The target is a carrier domain-containing protein from Burkholderiaceae, or possibly one domain of it. The binding site is mostly helical, with a few loop residues, and mixes nonpolar side chains with polar and charged ones.

Target sequence: MSLSMNNKGIESKVIEIVARTFDVDQSEITMDTIAADVDGWDSLAHATLVIRLEKNFNTTLDLKKASAAQSLGDIVSLIEASIK

The binder is a 125-residue nanobody that starts as: QVQLQESGGGLVQAGGSLRLSCAASGHTSSIKVMGWFRQAPGKEREFVGAILLRFGVTSYADSVKDRFTISRDNAKNTVYLEMNNLKPEDTAVYYCAASREPPLEGLEERDVDYWGQGTQVTVSS

The two are predicted to dock like this:
Amino acid sequence: MSLSMNNKGIESKVIEIVARTFDVDQSEITMDTIAADVDGWDSLAHATLVIRLEKNFNTTLDLKKASAAQSLGDIVSLIEASIK
Amino acid sequence: QVQLQESGGGLVQAGGSLRLSCAASGHTSSIKVMGWFRQAPGKEREFVGAILLRFGVTSYADSVKDRFTISRDNAKNTVYLEMNNLKPEDTAVYYCAASREPPLEGLEERDVDYWGQGTQVTVSS
């Protein structure tokens, strides 16, 4: 299932989930996007986002690294590492 | 399939403290968030606070933010509500709540999957 996804597929899916989670346009989101750029992305919402991503990719992210992730690119890298 | 059991309610004088417990049993691995609501007589049930079980991140209603603390003991599948500097307006039935879906802005009543039966807290002046 998720084992066949490449980096662009992972990035695209992460952008989709972030956009849906925070109700923003996907075009406003890049790999350099940080929580401060997105309304409503506080610590509670960040934890919720991580849980949603784990469910979507059927994986479990390292808790400390997921909590410390600063950009969307950091999050994508964590997902890539967790599924391979 | 999940059951929630509250304890620790009672009568306390204004300015006092009380600690509520909520033990979860059954298929608890599906629960992502636990929290507390309260309902005063004649009022709608309102959110008090919640904790994401895995992350330990908490969220509180503004009315209790500096006086109430939620903590968890994952080994016992139990969450606690420590209530300090209690006021008569804190008098209510307090309900433990659990959800399989983590919230974005506190826990909303419509997203709660499991409810406790409630425990009475009465704060006398």
């Amino acid at each position: 299932m998720s084992l066949s996804m490449n980096n662009k597929g992972i990035e695209s899916k992460v952008i989709e989930i972030v956009a849906r989670t925070f109700d923003v346009d996907q075009s406003e989101i890049t790999m350099d996007t940080i929580a401060a750029d997105v309304d409503g992305w506080d610590s509670l919402a960040h934890a919720t986002l991580v849980i949603r991503l784990e469910k979507n990719f059927n994986t479990t992210l390292d808790l400390k690294k997921a909590s410390a992730a600063q950009s969307l690119g950091d999050i994508v890298s964590l997902i890539e590492a967790s599924i391979k | 399939q999940v059951q929630l059991q509250e304890s620790g309610g009672g009568l306390v004088q204004a300015g006092g403290s009380l600690r509520l417990s909520c033990a979860a049993s059954g298929h608890t691995s599906s629960i992502k968030v636990m929290g507390w609501f309260r309902q005063a007589p004649g009022k709608e049930r309102e959110f008090v606070g919640a904790i994401l079980l895995r992350f330990g991140v908490t969220s509180y209603a503004d009315s209790v933010k500096d006086r109430f603390t939620i903590s968890r003991d994952n080994a016992k599948n139990t969450v606690y509500l420590e209530m300090n500097n209690l006021k008569p307006e804190d008098t209510a039935v307090y309900y433990c709540a659990a959800s399989r879906e983590p919230p974005l802005e506190g826990l909303e009543e419509r997203d709660v999957d499991y409810w406790g039966q409630g425990t009475q807290v009465t704060v006398s002046s």

All structures and binding outcomes here are predictions, with no experimental measurements behind them. Residues are numbered sequentially along each chain, not by an antibody scheme. Every swap is made in the binder, on the best design so far, and judged against it. A swap is carried forward only where the solution says so.

## Design 1

Problem: Leu104 in CDR3 rests against target Thr21, Ala45 and Thr48. Should L104P go into the affinity-maturation round?

Solution: No; it is predicted to undermine binding. No reliable binding pose emerges. Proline has less reach than leucine and constrains the backbone, so it probably fills this spot poorly.

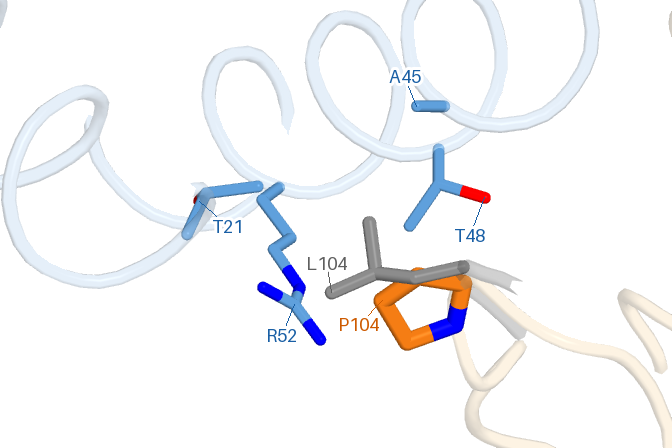
L104P near target Thr21, Ala45 and Thr48, with the old side chain gray, the new one orange and target residues blue. Dashes in these pictures mark polar contacts in a single prediction; the text goes by what most predictions agree on, which may be fewer bonds.

## Design 2

Problem: Arg54 in CDR2 forms a salt bridge with target Glu54 and a hydrogen bond to the target's Leu61 backbone. Leu104 touches target Thr21, Ala45 and Thr48. State how R54I+L104W alters the interaction.

Solution: The predicted interaction is greatly diminished, and the binder's placement becomes uncertain. Isoleucine cannot make arginine's polar bonds, and tryptophan may crowd leucine's spot; either could be responsible.

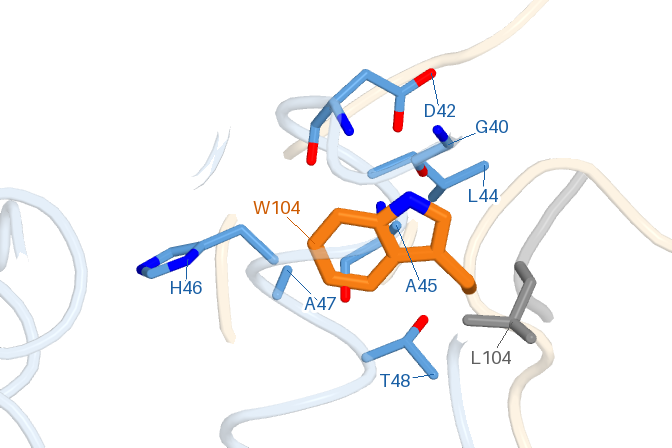
L104W, laid onto the earlier pose, near target Leu44, Ala45 and Thr48.

## Design 3

Problem: Pro102 in CDR3 lies against target Thr48 and Ile51. Does the P102W variant still hold onto the target as well as before?

Solution: Yes, about as well, by prediction. Tryptophan touches target Leu44 and Thr48 and hydrogen-bonds to Thr48. However, the Ile51 contact disappears, as do binder Pro103's backbone bond to target Thr48, Leu52's contact with target Ala47 and Leu104's with target Ala45. Gains and losses appear to cancel.

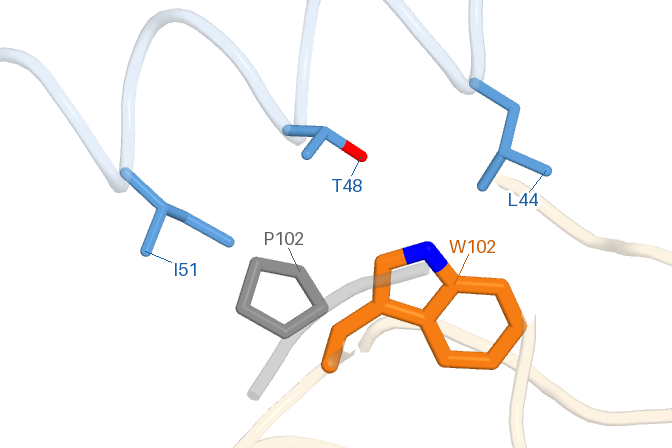
P102W near target Leu44, Thr48 and Ile51.

## Design 4

Problem: Leu104 sits against target Thr21, Ala45 and Thr48, while neighboring Glu105 only grazes target Leu44. Should L104T+E105V go into affinity maturation?

Solution: No; modelled binding weakens, and no dependable pose is found. The shorter, more polar threonine may cover leucine's patch poorly, though valine could also contribute.

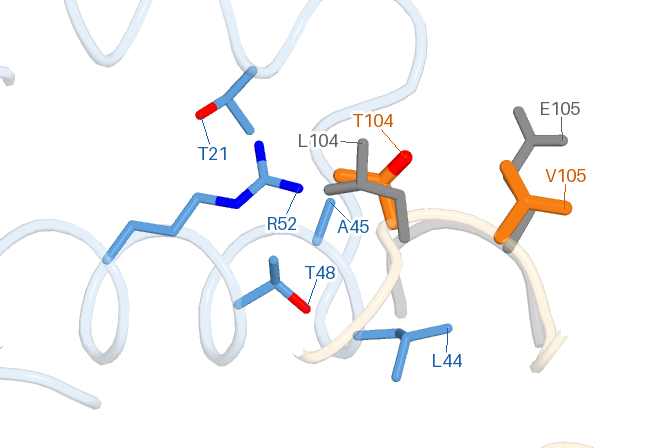
L104T+E105V near target Thr21, Leu44, Ala45 and Thr48.

## Design 5

Problem: Phe55 in CDR2 nestles among target Ala47, Val50, Ile51 and Leu63. How does F55Y alter the interaction?

Solution: The computed interaction is diminished, with no convincing pose. Tyrosine adds only a hydroxyl, which suggests that this nonpolar patch lacks either room or a hydrogen-bond partner for it.

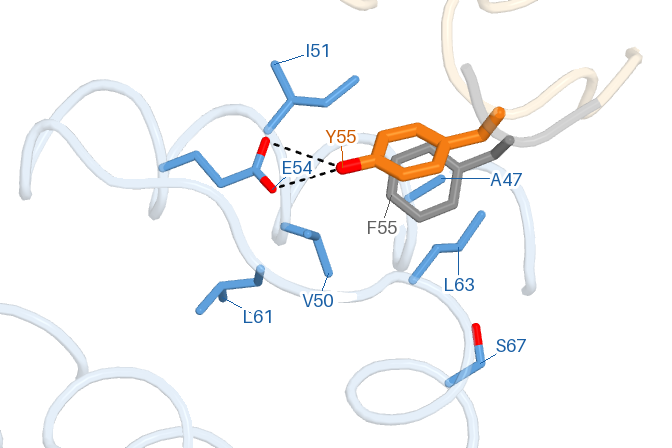
F55Y near target Ala47, Val50, Ile51 and Leu63.

## Design 6

Problem: Leu52 in CDR2 contacts target Leu44 and Ala47, and Phe55 covers target Ala47, Val50, Ile51 and Leu63. Does L52S+F55L hold on as well as before?

Solution: No, it is predicted to hold on far less well. The complex cannot be modelled reliably. Both side chains shrink and one turns polar, so together they likely bury less of the target's nonpolar surface.

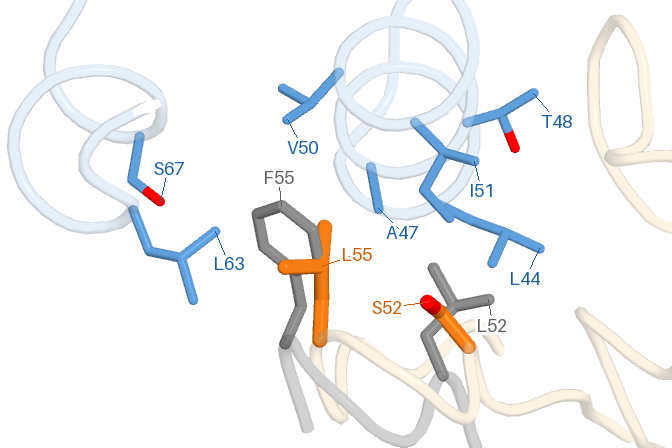
L52S+F55L near target Leu44, Ala47, Val50, Ile51 and Leu63.

## Design 7

Problem: Phe55 meets target Ala47, Val50, Ile51 and Leu63, and Leu104 meets target Thr21, Ala45 and Thr48. Should F55V+L104G go into affinity maturation?

Solution: No; it is expected to undermine binding severely, and the pose is unresolved. Valine is much shorter than phenylalanine and glycine has no side chain, so both patches are probably left underfilled.

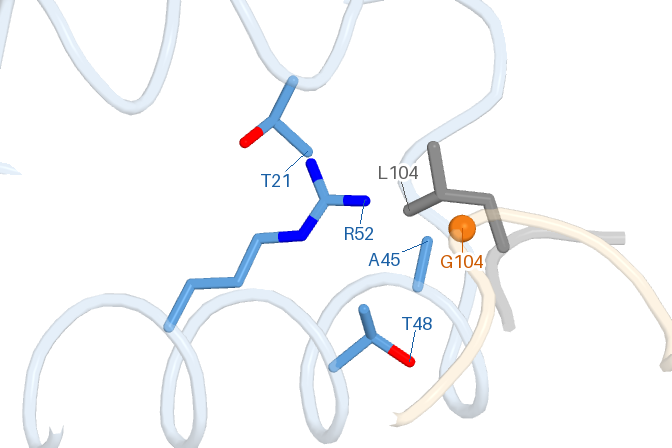
L104G, laid onto the earlier pose, near target Thr21, Ala45 and Thr48.

## Design 8

Problem: Arg54 bonds to the target's Glu54 and Leu61 backbone, and Pro102 touches target Thr48 and Ile51. State how R54S+P102I alters the interaction.

Solution: The modelled interaction is sharply diminished, without a trustworthy pose. Serine has neither arginine's charge nor its reach, a plausible cause, although isoleucine's share is unknown.

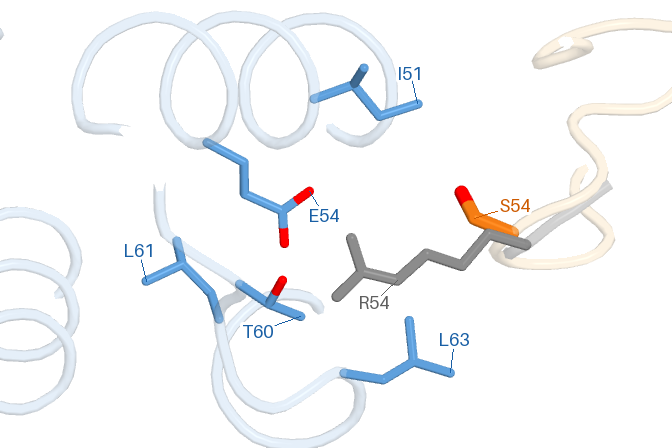
R54S, laid onto the earlier pose, near target Glu54 and Leu61.

## Design 9

Problem: Val57 in CDR2 leans on target Leu44, and Pro102 on target Thr48 and Ile51. Does V57I+P102V hold on as well as before?

Solution: No, its predicted hold is much weaker, and no clear pose emerges. Both positions stay nonpolar, so the contacts offer little explanation. A branched side chain at 102 or extra bulk at 57 might disturb the fit.

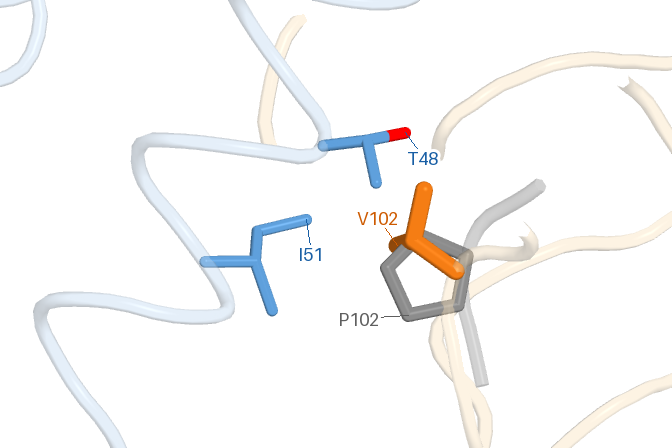
P102V, laid onto the earlier pose, near target Thr48 and Ile51.

## Design 10

Problem: Gly106 in CDR3 just brushes target Leu44. Should G106T go into affinity maturation?

Solution: Optional; predicted binding is essentially unaffected, and the swap is not kept. Threonine makes no lasting target contact, so this peripheral position seems to accept it without benefit.

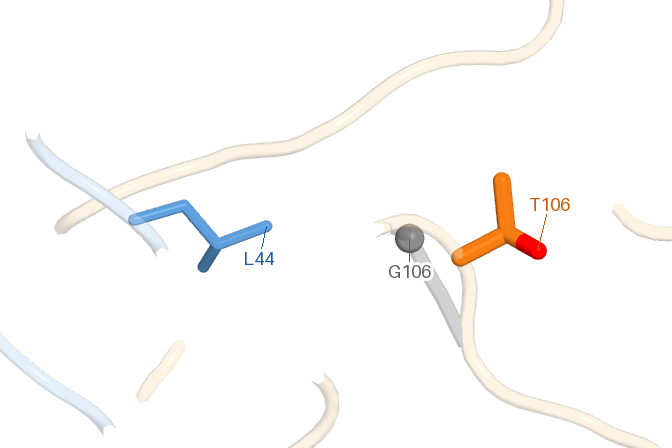
G106T near target Leu44.

## Design 11

Problem: Pro102 contacts target Thr48 and Ile51, and Leu104 contacts target Thr21, Ala45 and Thr48. How does P102F+L104P alter the interaction?

Solution: The computed interaction is diminished, and the binder's position is uncertain. L104P alone has a similar predicted cost, so it could explain the result, with no evident rescue by phenylalanine.

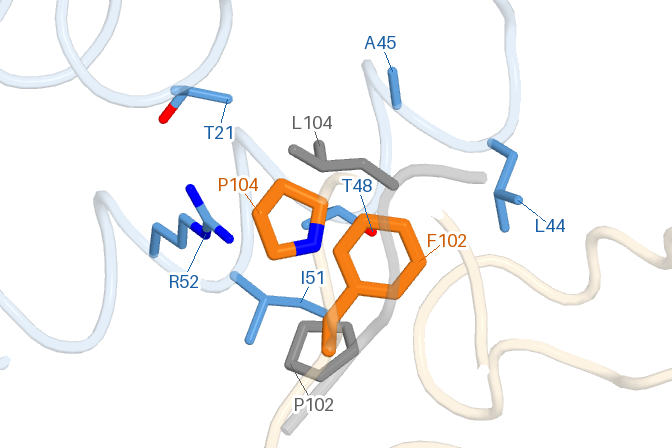
P102F+L104P, laid onto the earlier pose, near target Thr21, Ala45, Thr48 and Ile51.

## Design 12

Problem: Arg54 engages the target's Glu54 and Leu61 backbone, while Glu105 skims target Leu44. Does R54Y+E105W hold on as well as before?

Solution: No, it is expected to hold on far less well, and no pose is credible. Tyrosine can donate a hydrogen bond but cannot replace the salt bridge. That loss is the likelier cause, though tryptophan's effect is not isolated.

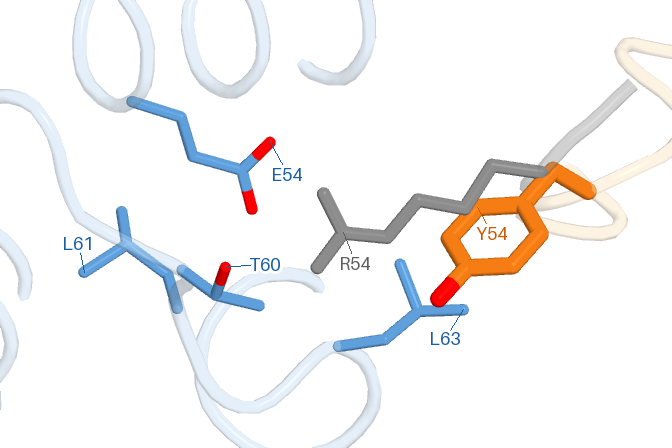
R54Y near target Glu54, Thr60, Leu61 and Leu63.

## Design 13

Problem: Arg54 pairs with the target's Glu54 and Leu61 backbone, and Leu104 rests on target Thr21, Ala45 and Thr48. Should R54E+L104G go into affinity maturation?

Solution: No; predicted binding falls steeply, leaving no reliable pose. The new glutamate would probably repel target Glu54, while glycine removes leucine's packing surface.

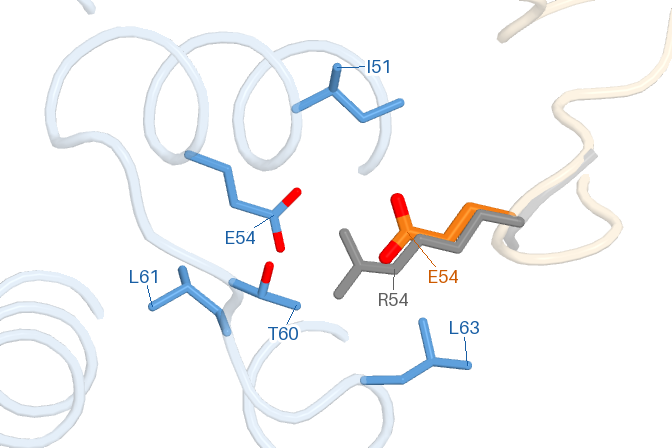
R54E, laid onto the earlier pose, near target Glu54 and Leu61.

## Design 14

Problem: Phe55 fits against target Ala47, Val50, Ile51 and Leu63. State how F55M alters the interaction.

Solution: The predicted interaction is about the same, and phenylalanine stays. Methionine keeps target Ala47 and Val50 and trades Ile51 and Leu63 for Ser67, while binder Val57 gains target Ala47. An aromatic ring thus seems unnecessary if the side chain is long, nonpolar and adaptable.

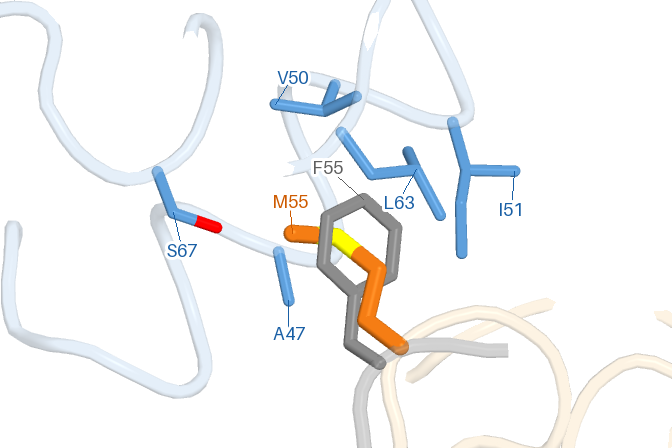
F55M near target Ala47, Val50, Ile51, Leu63 and Ser67.

## Design 15

Problem: Leu52 lies against target Leu44 and Ala47, and Glu105 has only glancing contact with target Leu44. Does L52I+E105K hold on as well as before?

Solution: Yes, and it is predicted to hold on far better. Both swaps are carried forward. Ile52 and Lys105 have the same partners as their predecessors, so the contacts do not explain the gain. Isoleucine may fit more snugly, or the charge reversal may help; neither swap can be credited alone.

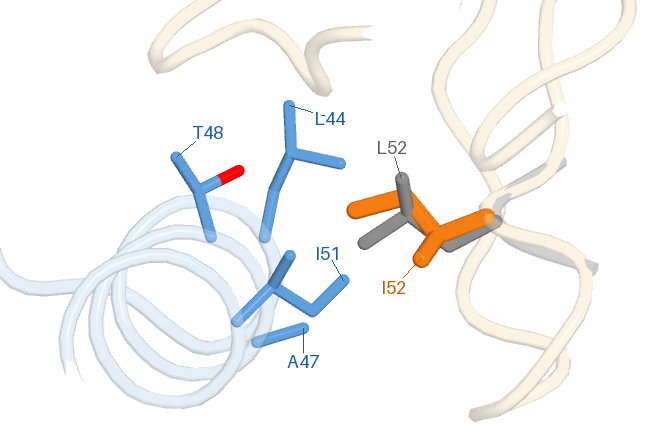
L52I near target Leu44, Ala47, Thr48 and Ile51.

## Design 16

Problem: Gly106 sits at the fringe of the interface, scarcely meeting target Leu44. Should G106Y go into affinity maturation?

Solution: Yes; it is predicted to boost binding greatly, and it is carried forward. Tyrosine makes no persistent target contact, but binder Lys32 in CDR1 now touches target Ile51. The benefit may be indirect, with the ring steadying the binder's loops. The smaller threonine gave no such gain, albeit in an earlier design.

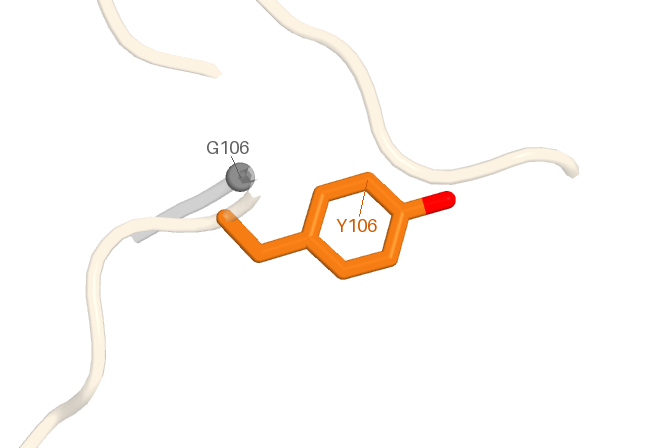
G106Y, with no target residue close enough to be drawn.

## Design 17

Problem: Arg54 still links to the target's Glu54 and Leu61 backbone. How does R54F alter the interaction?

Solution: The modelled interaction is greatly diminished, and the pose becomes doubtful. Phenylalanine offers bulk but neither a charge nor a side-chain hydrogen-bond donor. This lone swap supports the inference that losing arginine's polar bonds also hurt the earlier paired swaps at 54.

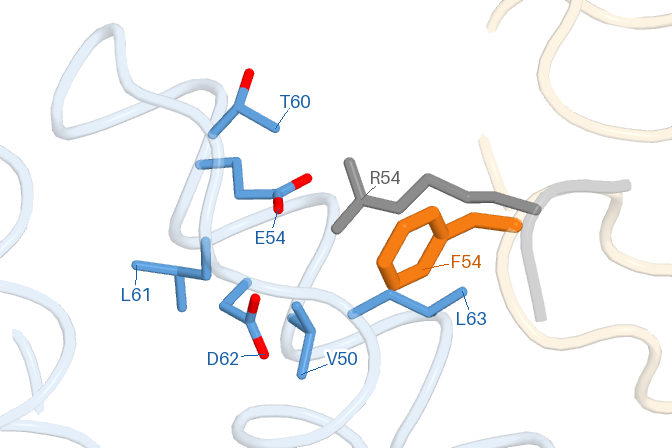
R54F, laid onto the earlier pose, near target Glu54, Leu61 and Leu63.

## Design 18

Problem: Neither Leu53 in CDR2 nor Arg100 in CDR3 keeps regular contact with the target. Does L53P+R100D hold on as well as before?

Solution: Yes, and even better, by prediction. Both swaps are carried forward. Asp100 makes a backbone hydrogen bond with target Lys55, while Pro53 has no stable target contact. The new bond might help, or proline might stiffen CDR2 in a useful shape; this design cannot separate the two.

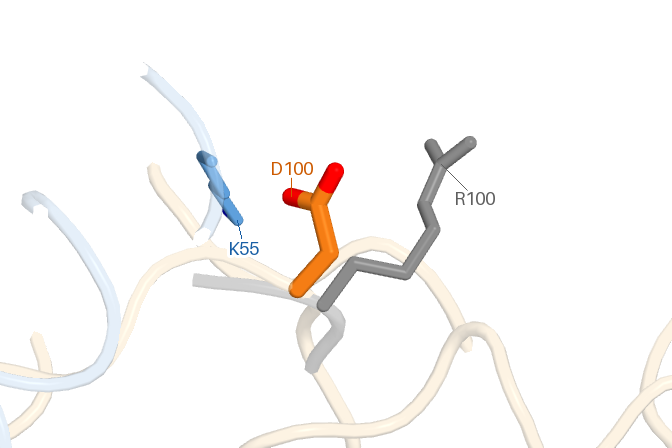
R100D near target Lys55.

## Design 19

Problem: Asp100 has a backbone hydrogen bond with target Lys55. Should D100R go into affinity maturation?

Solution: Optional; computed binding is about the same, and aspartate stays. Arginine loses the bond and has no consistent target contact. Since this reversal costs so little, the preceding gain probably owes more to Pro53.

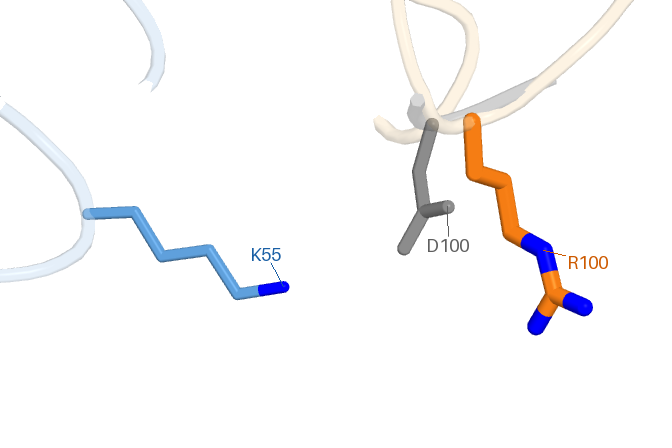
D100R near target Lys55.

## What this target wants

Design 18 is the best overall, carrying L52I+L53P+R100D+E105K+G106Y. It is predicted to bind far better than the start, and its interface is modelled with confidence.

Final sequence: QVQLQESGGGLVQAGGSLRLSCAASGHTSSIKVMGWFRQAPGKEREFVGAIIPRFGVTSYADSVKDRFTISRDNAKNTVYLEMNNLKPEDTAVYYCAASDEPPLKYLEERDVDYWGQGTQVTVSS

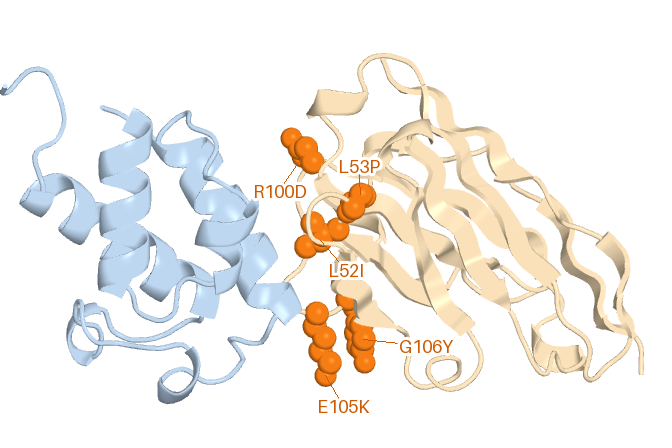
The whole final complex, with the target pale blue, the binder pale orange and side chains that differ from the start as orange spheres.

In CDR2, the predictions favor Arg54, bonded to the target's Glu54 and Leu61 backbone, flanked by nonpolar side chains. Phe55, or a comparably long methionine, covers the patch around target Ala47 and Val50. Ile52 meets target Leu44 and Ala47, and Val57 meets target Ser43 and Leu44.

In CDR3, they favor Leu104 against target Thr21, Ala45 and Thr48. Pro102 rests on target Thr48 and Ile51, though tryptophan is tolerated there. Binder Glu101's salt bridge to target Lys55, Pro103's backbone bond to target Thr48 and Lys32's contact with target Ile51 round out the interface, but these positions are never swapped.

The predictions argue against replacing Arg54 with neutral or acidic residues, and against tyrosine at 55 or proline at 104. With less certainty, because the swaps come in pairs, they also disfavor smaller side chains at 52, 55 and 104, and V57I+P102V. The predicted gains come from keeping the core chemistry while adjusting its surroundings: Ile52 together with Lys105, Tyr106, and probably Pro53.